# Fitting a nanobody to the charged helices of TnpV

The site on the TnpV protein from Eubacteriales poses an awkward chemical problem. It is mostly helical and crowded with arginines and glutamates, with greasy side chains scattered between them. A binder must cover that surface while compensating each charged group for the water it loses. Here the binder is a nanobody (VHH), and each step mutates the template, meaning the best design so far. All structures and binding outcomes come from prediction, with nothing measured.

Target sequence: MQKLAPHYTDEKTGIAYTLVGDYYLPDFSLAVESEPQEEYVIGRYGRMRANYLKNHRRTLYSGLLMSGKLHEHLHEVEERAMRQVEDIVQHFAKTEGTDERLKAENQMRWVGLMNNYRHCAEEIVLKEVVFE

Starting nanobody: QVQLQESGGGLVQAGGSLRLSCAVSGSSLSIEAMDWYRQAPGKQRELVASLQSDGTANYADSVKGRFTITRDNAKNTVYLQMNSLKPEDTAVYYCHADVPPAGGGARLDQYWGQGTQVTVSS

Structure prediction before any mutation:
């Protein structure tokens, strides 16, 4: 007896199937005519959010994964966190006078100050946005 | 202190190519992720390419197939090769790194460079 293939694709519909036990199930749970979800590239805050969900919010993580919304959620959190961090950093830079003149006169000092502002801003934003 | 410095930006015609470099200095431990972001005027900074310590590279859809991120550990340098450039690629490009803290904490420290301007004319 020939063993069942672990995967196959229906040539007429383009739907891929995976063998689960004795049954082939579609690899997606969405309508056939749906566009494939885009894969968002995920940066620092999205990576931190994913780790937080896996370790501390397991039910939410599983729900997002099973509904196919995990990447969208991580991207949204990353964009919000980045925006809030940048807003705070720009406030510090303006208040401290860390501007384009300093960047032109002493680039390495400007970079160091801006990185310090980011470290400070991040402590607020992580608690409020990423580890919620 | 870990410091990142971008170079290689400039003016290029549409369809052209440019290679950005990011030199890492300041005796660091392993670098967990090296990334390139870009920021066009009036827009939020966006991630375009990421290279993790295991060699996994990921790209934004807008640059996939045109940009390549690579790393030369011997030179402590990360590169962004940008081919088939379009006017919408015009932005300041920033290098970013996630680095384990020297004291052994769990949270990675992040570092950014100064940015380098890329301008693509039609």

Numbering runs sequentially along each chain, without an antibody scheme, and mutations are always in the binder.

In the starting model, binder D35 forms a salt bridge with target R47, and binder D98 pairs with both R44 and R47. The rest of CDR3 lies against target R44, H119, E122 and their neighbors. The framework contributes too, with Y37, R45 and W112 resting on target M82.

## CDR3 and target R44

Step 1 combines G104N, R107P and Q110D, and the result is expected to be a much weaker binder. G104 has no steady contact in the template, but R107 pairs with target E123, and Q110 hydrogen-bonds to target Y45, E122 and H119. The variant has no reliable placement. Stiffening the loop and putting an acid near E122 are both plausible costs.

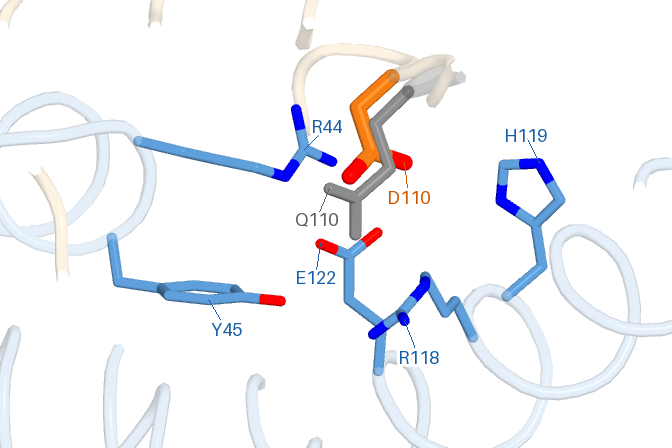
Q110D beside target R44, Y45, R118, H119 and E122, with the old side chain gray, the new one orange and target residues blue. Each close-up shows one of several predicted models, with close polar atoms joined by dashes; the text follows the consensus of the predictions, so the two can differ.

In step 2, Y59E, L108D and Y111F are computed to be strongly unfavorable. Y59 only grazes target V41, L108 makes a backbone hydrogen bond to target R44, and Y111 rests on target H119. With no dependable model of the new complex, the loss cannot be traced to any one mutation.

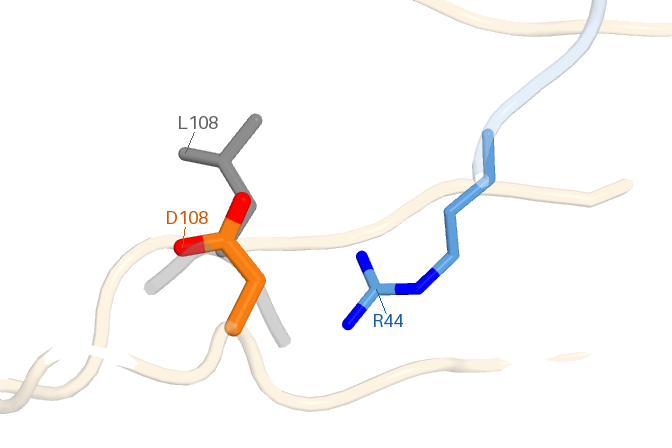
L108D near target R44, with the variant laid onto the earlier pose.

Step 3 makes L108P alone, which is expected to give a far weaker binder. Again the docking is uncertain. Leucine's contact with target R44 runs through the backbone, and proline, which restricts the main chain and has no amide hydrogen, probably disturbs that geometry.

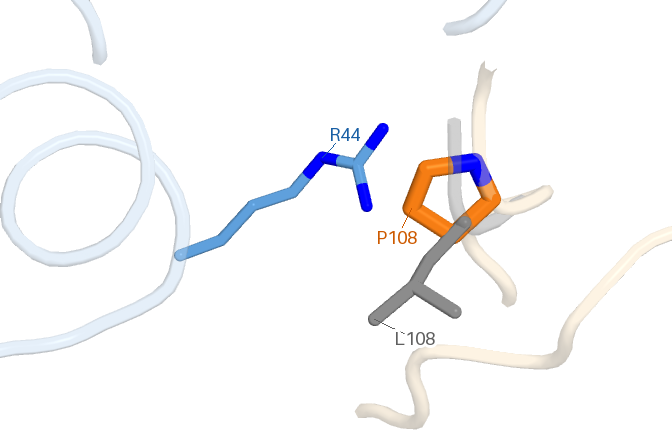
L108P and target R44, with the variant superposed on the earlier pose.

Step 4 pairs R107V with L108Y and is computed to be favorable, so both enter the template. Valine gives up the salt bridge to target E123 and packing on M48, but keeps L126 and adds F131. Tyrosine retains the backbone bond to target R44 and covers M48. Nonpolar contact seems to suit this patch, although the pose also shifts, bringing binder A33 and D98 against target R47 and breaking the binder's R45 salt bridge to target E86.

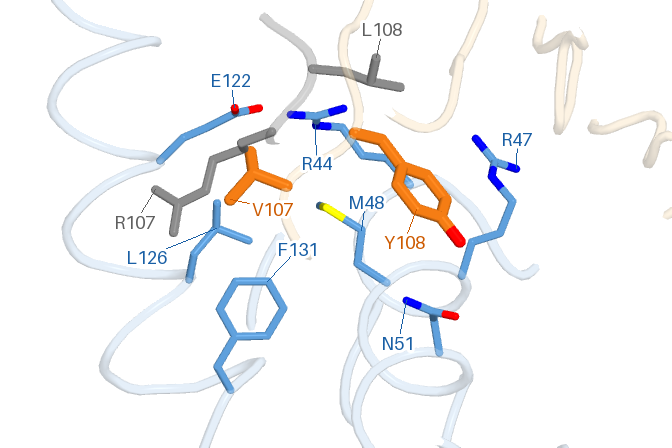
R107V and L108Y among target R44, R47, M48, L126 and F131.

Step 5, Q110F, is computed to be very unfavorable on this template. Glutamine lies on target R44 and hydrogen-bonds to E122. Phenylalanine cannot make that side-chain bond, and with no convincing pose, there is no telling what the ring might offer in return.

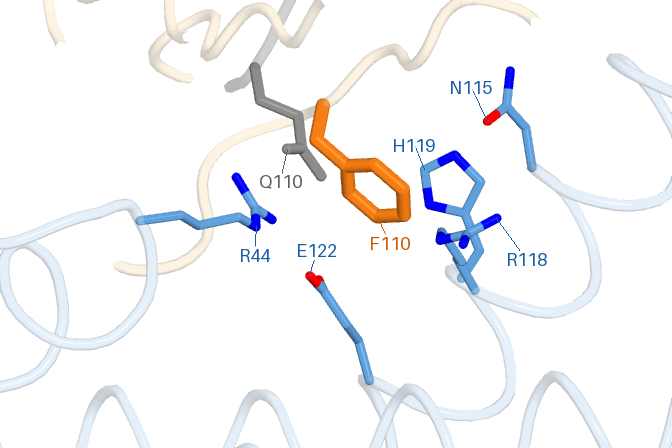
Q110F with target R44, N115, R118, H119 and E122.

## CDR1, CDR2 and the CDR3 stem

With D35G and T56D, step 6 is expected to be a much weaker binder. T56 has no steady partner, whereas D35 pairs with target R47. The variant finds no trustworthy pose, and the missing carboxylate is the likelier cause, though it is not isolated.

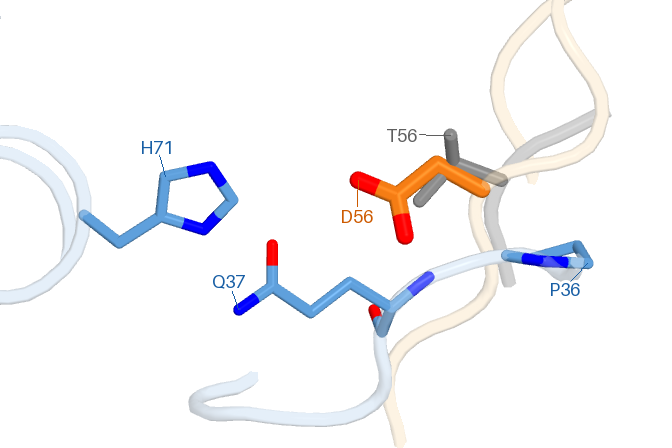
T56D near target P36, Q37 and H71, with the variant laid onto the earlier pose.

Step 7 brings together N58R, V107R and Q110F, a set computed to be strongly unfavorable. In the template, N58 touches target V41, V107 sits on target L126 and F131, and Q110 bonds to target E122. The new side chains cannot be placed with confidence, so their contacts offer no explanation.

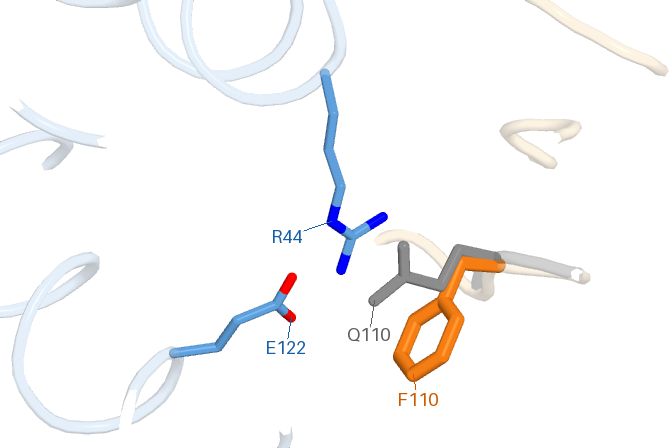
Q110F beside target R44 and E122, with the variant overlaid on the earlier pose.

Step 8 combines N58R, Y108L and Q110F. It is expected to be a stronger binder and becomes the template. The pose shifts, and R58 adds a salt bridge to target E38. L108 keeps the backbone bond to target R44, leaving M48 to binder V107. F110 lies against target R44, R118, H119 and E122, with a backbone bond to H119.

Long charged side chains have nonpolar stems, and arginine and histidine can stack with rings, so an aromatic makes sense here. Both earlier Q110F variants carried Y108, which suggests that the two rings are incompatible, but no comparison isolates that effect.

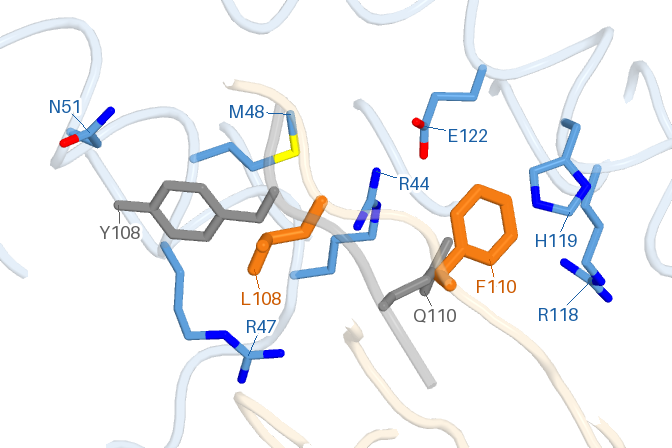
Q110F and Y108L among target R44, R47, M48, R118, H119 and E122.

Y111W, in step 9, is computed to be favorable and is carried forward. Tyrosine by now only brushes target N115 and H119, while tryptophan packs against both. The larger ring probably closes a gap. Nearby, binder D109 gains a hydrogen bond to target H119, while V107 slips off target M48.

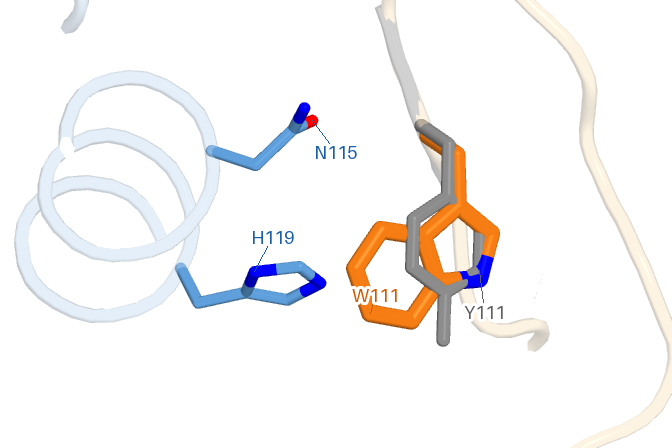
Y111W against target N115 and H119.

## Around target R47 and H119

Step 10 introduces D35N, Y59W and D109W, and is expected to be a far weaker binder. Neutral N35 loses target R47, as does binder D98. W109 trades hydrogen bonds to target R44 and H119 for packing on Y23, L25 and H119, while position 59 remains marginal. The added packing apparently cannot repay the lost polar contacts.

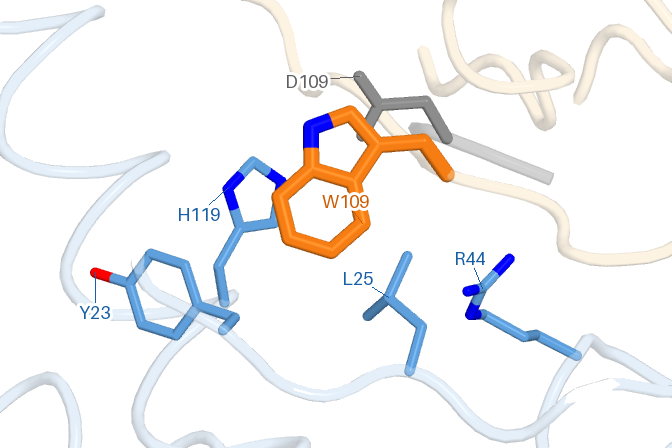
D109W with target Y23, L25, R44 and H119, the old binder laid onto the new pose.

Step 11, Y59N with H96M, is computed to be about neutral, and the template stays. Methionine rests on target R44 as histidine does, and position 59 still skims target E39 and V41. Binder D109 loses its backbone bond to R44, so that bond appears dispensable.

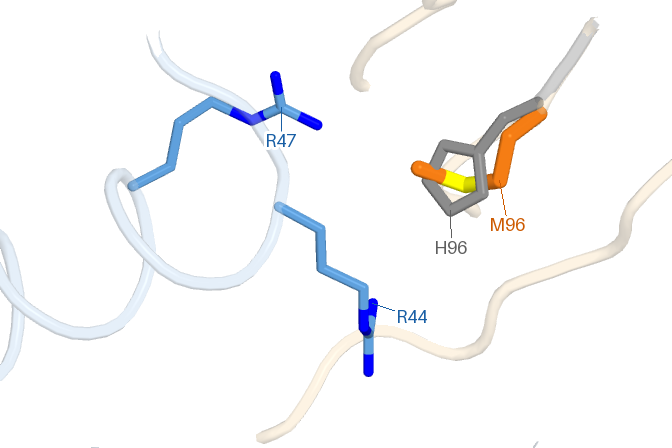
H96M beside target R44 and R47.

In step 12, S50A, L108I and F110L are computed to be very unfavorable. These conservative-looking changes remove the hydroxyl that bonds to target R47, add branching next to the backbone contact with target R44, and take away the ring beside target H119. No reliable pose emerges to distinguish their effects.

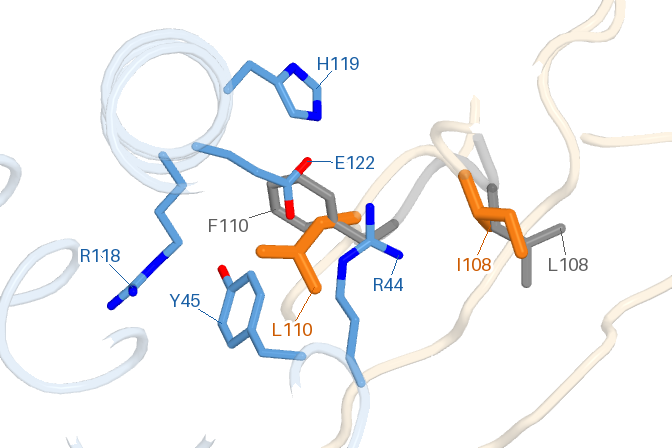
F110L and L108I with target R44, Y45, R118, H119 and E122.

Step 13 makes Y59Q, D98L and F110M, and a much weaker binder is expected. L98 still touches target R44 but cannot form salt bridges, and binder D35 and S50 also let go of target R47. M110 keeps most of phenylalanine's neighbors but loses R44, and Q59 stays peripheral. The results suggest that covering these arginines is no substitute for pairing their charges.

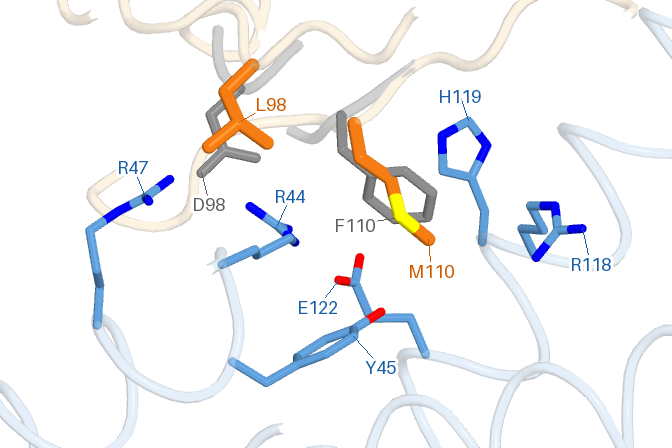
F110M and D98L among target R44, R47, R118, H119 and E122.

The mutations of step 14, D35W, L108Y and F110D, are computed to be strongly unfavorable. W35 reaches target I42, G43 and R44 but forfeits the R47 salt bridge, while Y108 leans on R47. D110 gains a salt bridge to target R44, displacing that of binder D98, but abandons target R118 and H119 and sits close to E122. Repulsion there may add to the cost.

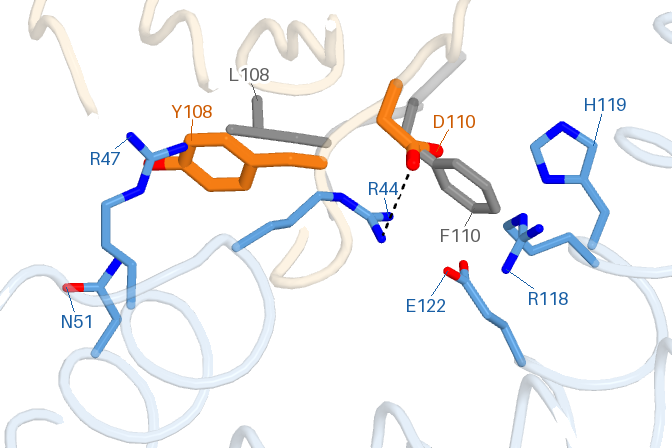
F110D and L108Y near target R44, R47, R118, H119 and E122.

## The CDR2 edge and the base of CDR3

Step 15, R58E with Y59I, is expected to be a weaker binder. Either residue at 58 rests on target V41, and position 59 remains barely involved, so the contacts do not explain the decline. A glutamate may be unwelcome near target E38 and E39, although R58 no longer holds a steady salt bridge in this template.

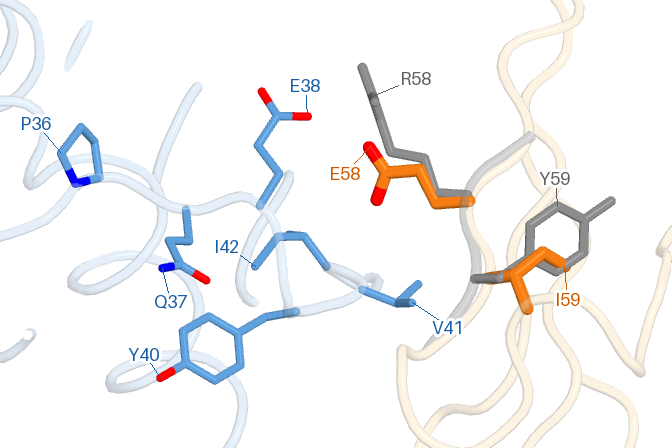
R58E and Y59I along target P36, Q37, E38, Y40, V41 and I42.

For step 16, Q52W and W111L are computed to be very unfavorable. W52 packs on target I42 and R47, where glutamine hardly reaches. L111, however, loses target N115 and H119, and the flanking binder residues F110 and W112 lose their backbone bonds to them. Given step 9, removing the ring at 111 is the likelier cause.

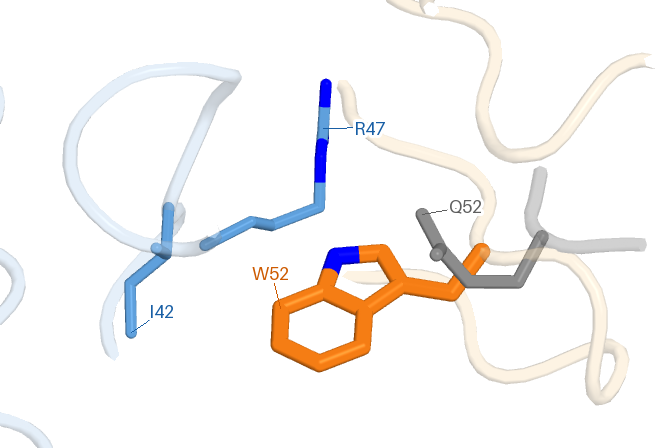
Q52W beside target I42 and R47.

Step 17 isolates F110L, and the variant is expected to be a much weaker binder. Leucine touches the same target residues and keeps the backbone bond to H119, though binder D109 loses its bonds to target R44 and H119. So small a change in contacts hardly explains the drop. The flat aromatic face probably supplies stacking that leucine cannot.

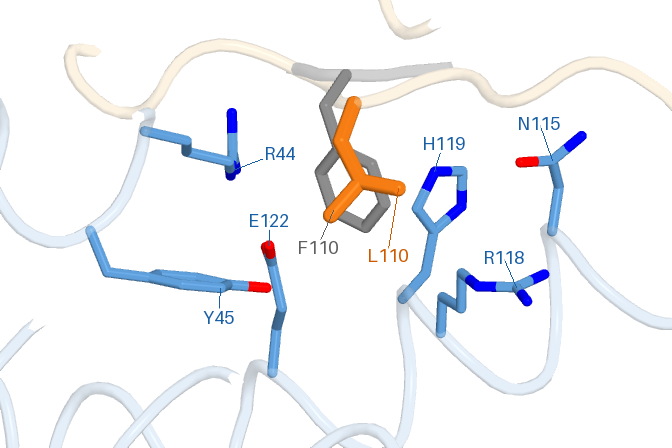
F110L among target R44, N115, R118, H119 and E122.

Step 18, D98E, is computed to make little difference and is not adopted. Glutamate keeps the salt bridges to target R44 and R47, while binder S50 and D109 lose their hydrogen bonds to R47 and R44, respectively. Charge seems to matter more here than exact length.

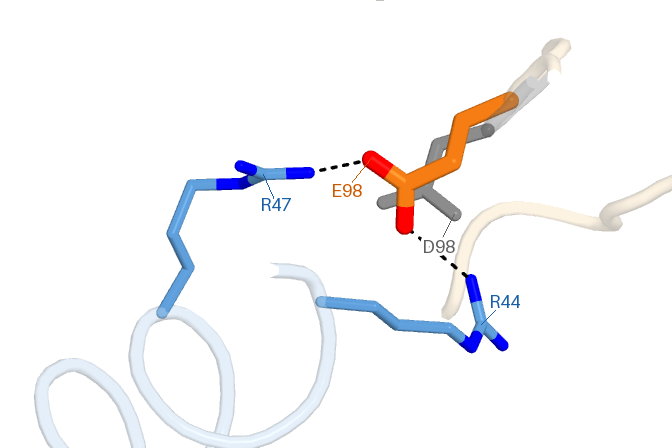
D98E with target R44 and R47.

## The whole interface

The best design is the template from step 9, carrying N58R, R107V, Q110F and Y111W, with position 108 back to leucine. Its interface is modelled with confidence, and it is expected to be a much stronger binder than the start.

Final nanobody: QVQLQESGGGLVQAGGSLRLSCAVSGSSLSIEAMDWYRQAPGKQRELVASLQSDGTARYADSVKGRFTITRDNAKNTVYLQMNSLKPEDTAVYYCHADVPPAGGGAVLDFWWGQGTQVTVSS

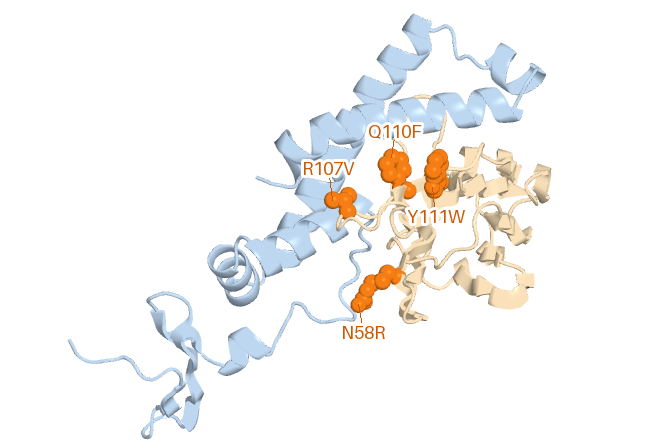
The final complex, with the target pale blue, the binder pale orange and side chains that differ from the start as orange spheres.

## What TnpV wants from a binder

The predictions favor acids facing target R44 and R47: aspartate at binder position 35, and aspartate or glutamate at 98. Every variant lacking either charge fares badly, though each also carries other mutations.

Around target H119, they favor aromatics. Phenylalanine at binder 110 lies among target R44, R118, H119 and E122, and tryptophan at 111 covers N115 and H119. The phenylalanine depends on context, succeeding only in designs that also have R58, V107 and L108. Binder 108 needs to preserve its backbone bond to target R44, and leucine is the best-supported choice.

The framework, left unchanged throughout, completes the interface, with Y37 and W112 on target M82, R45 paired with target E86, and L47 on target V41 and I42. Positions 59 and 96 appear to allow some variation.

The predictions argue against proline at 108 and aliphatic replacements for the rings at 110 and 111. More tentatively, they disfavor acids at 58 or 110, near the target's glutamates, and tyrosine at 108 alongside F110.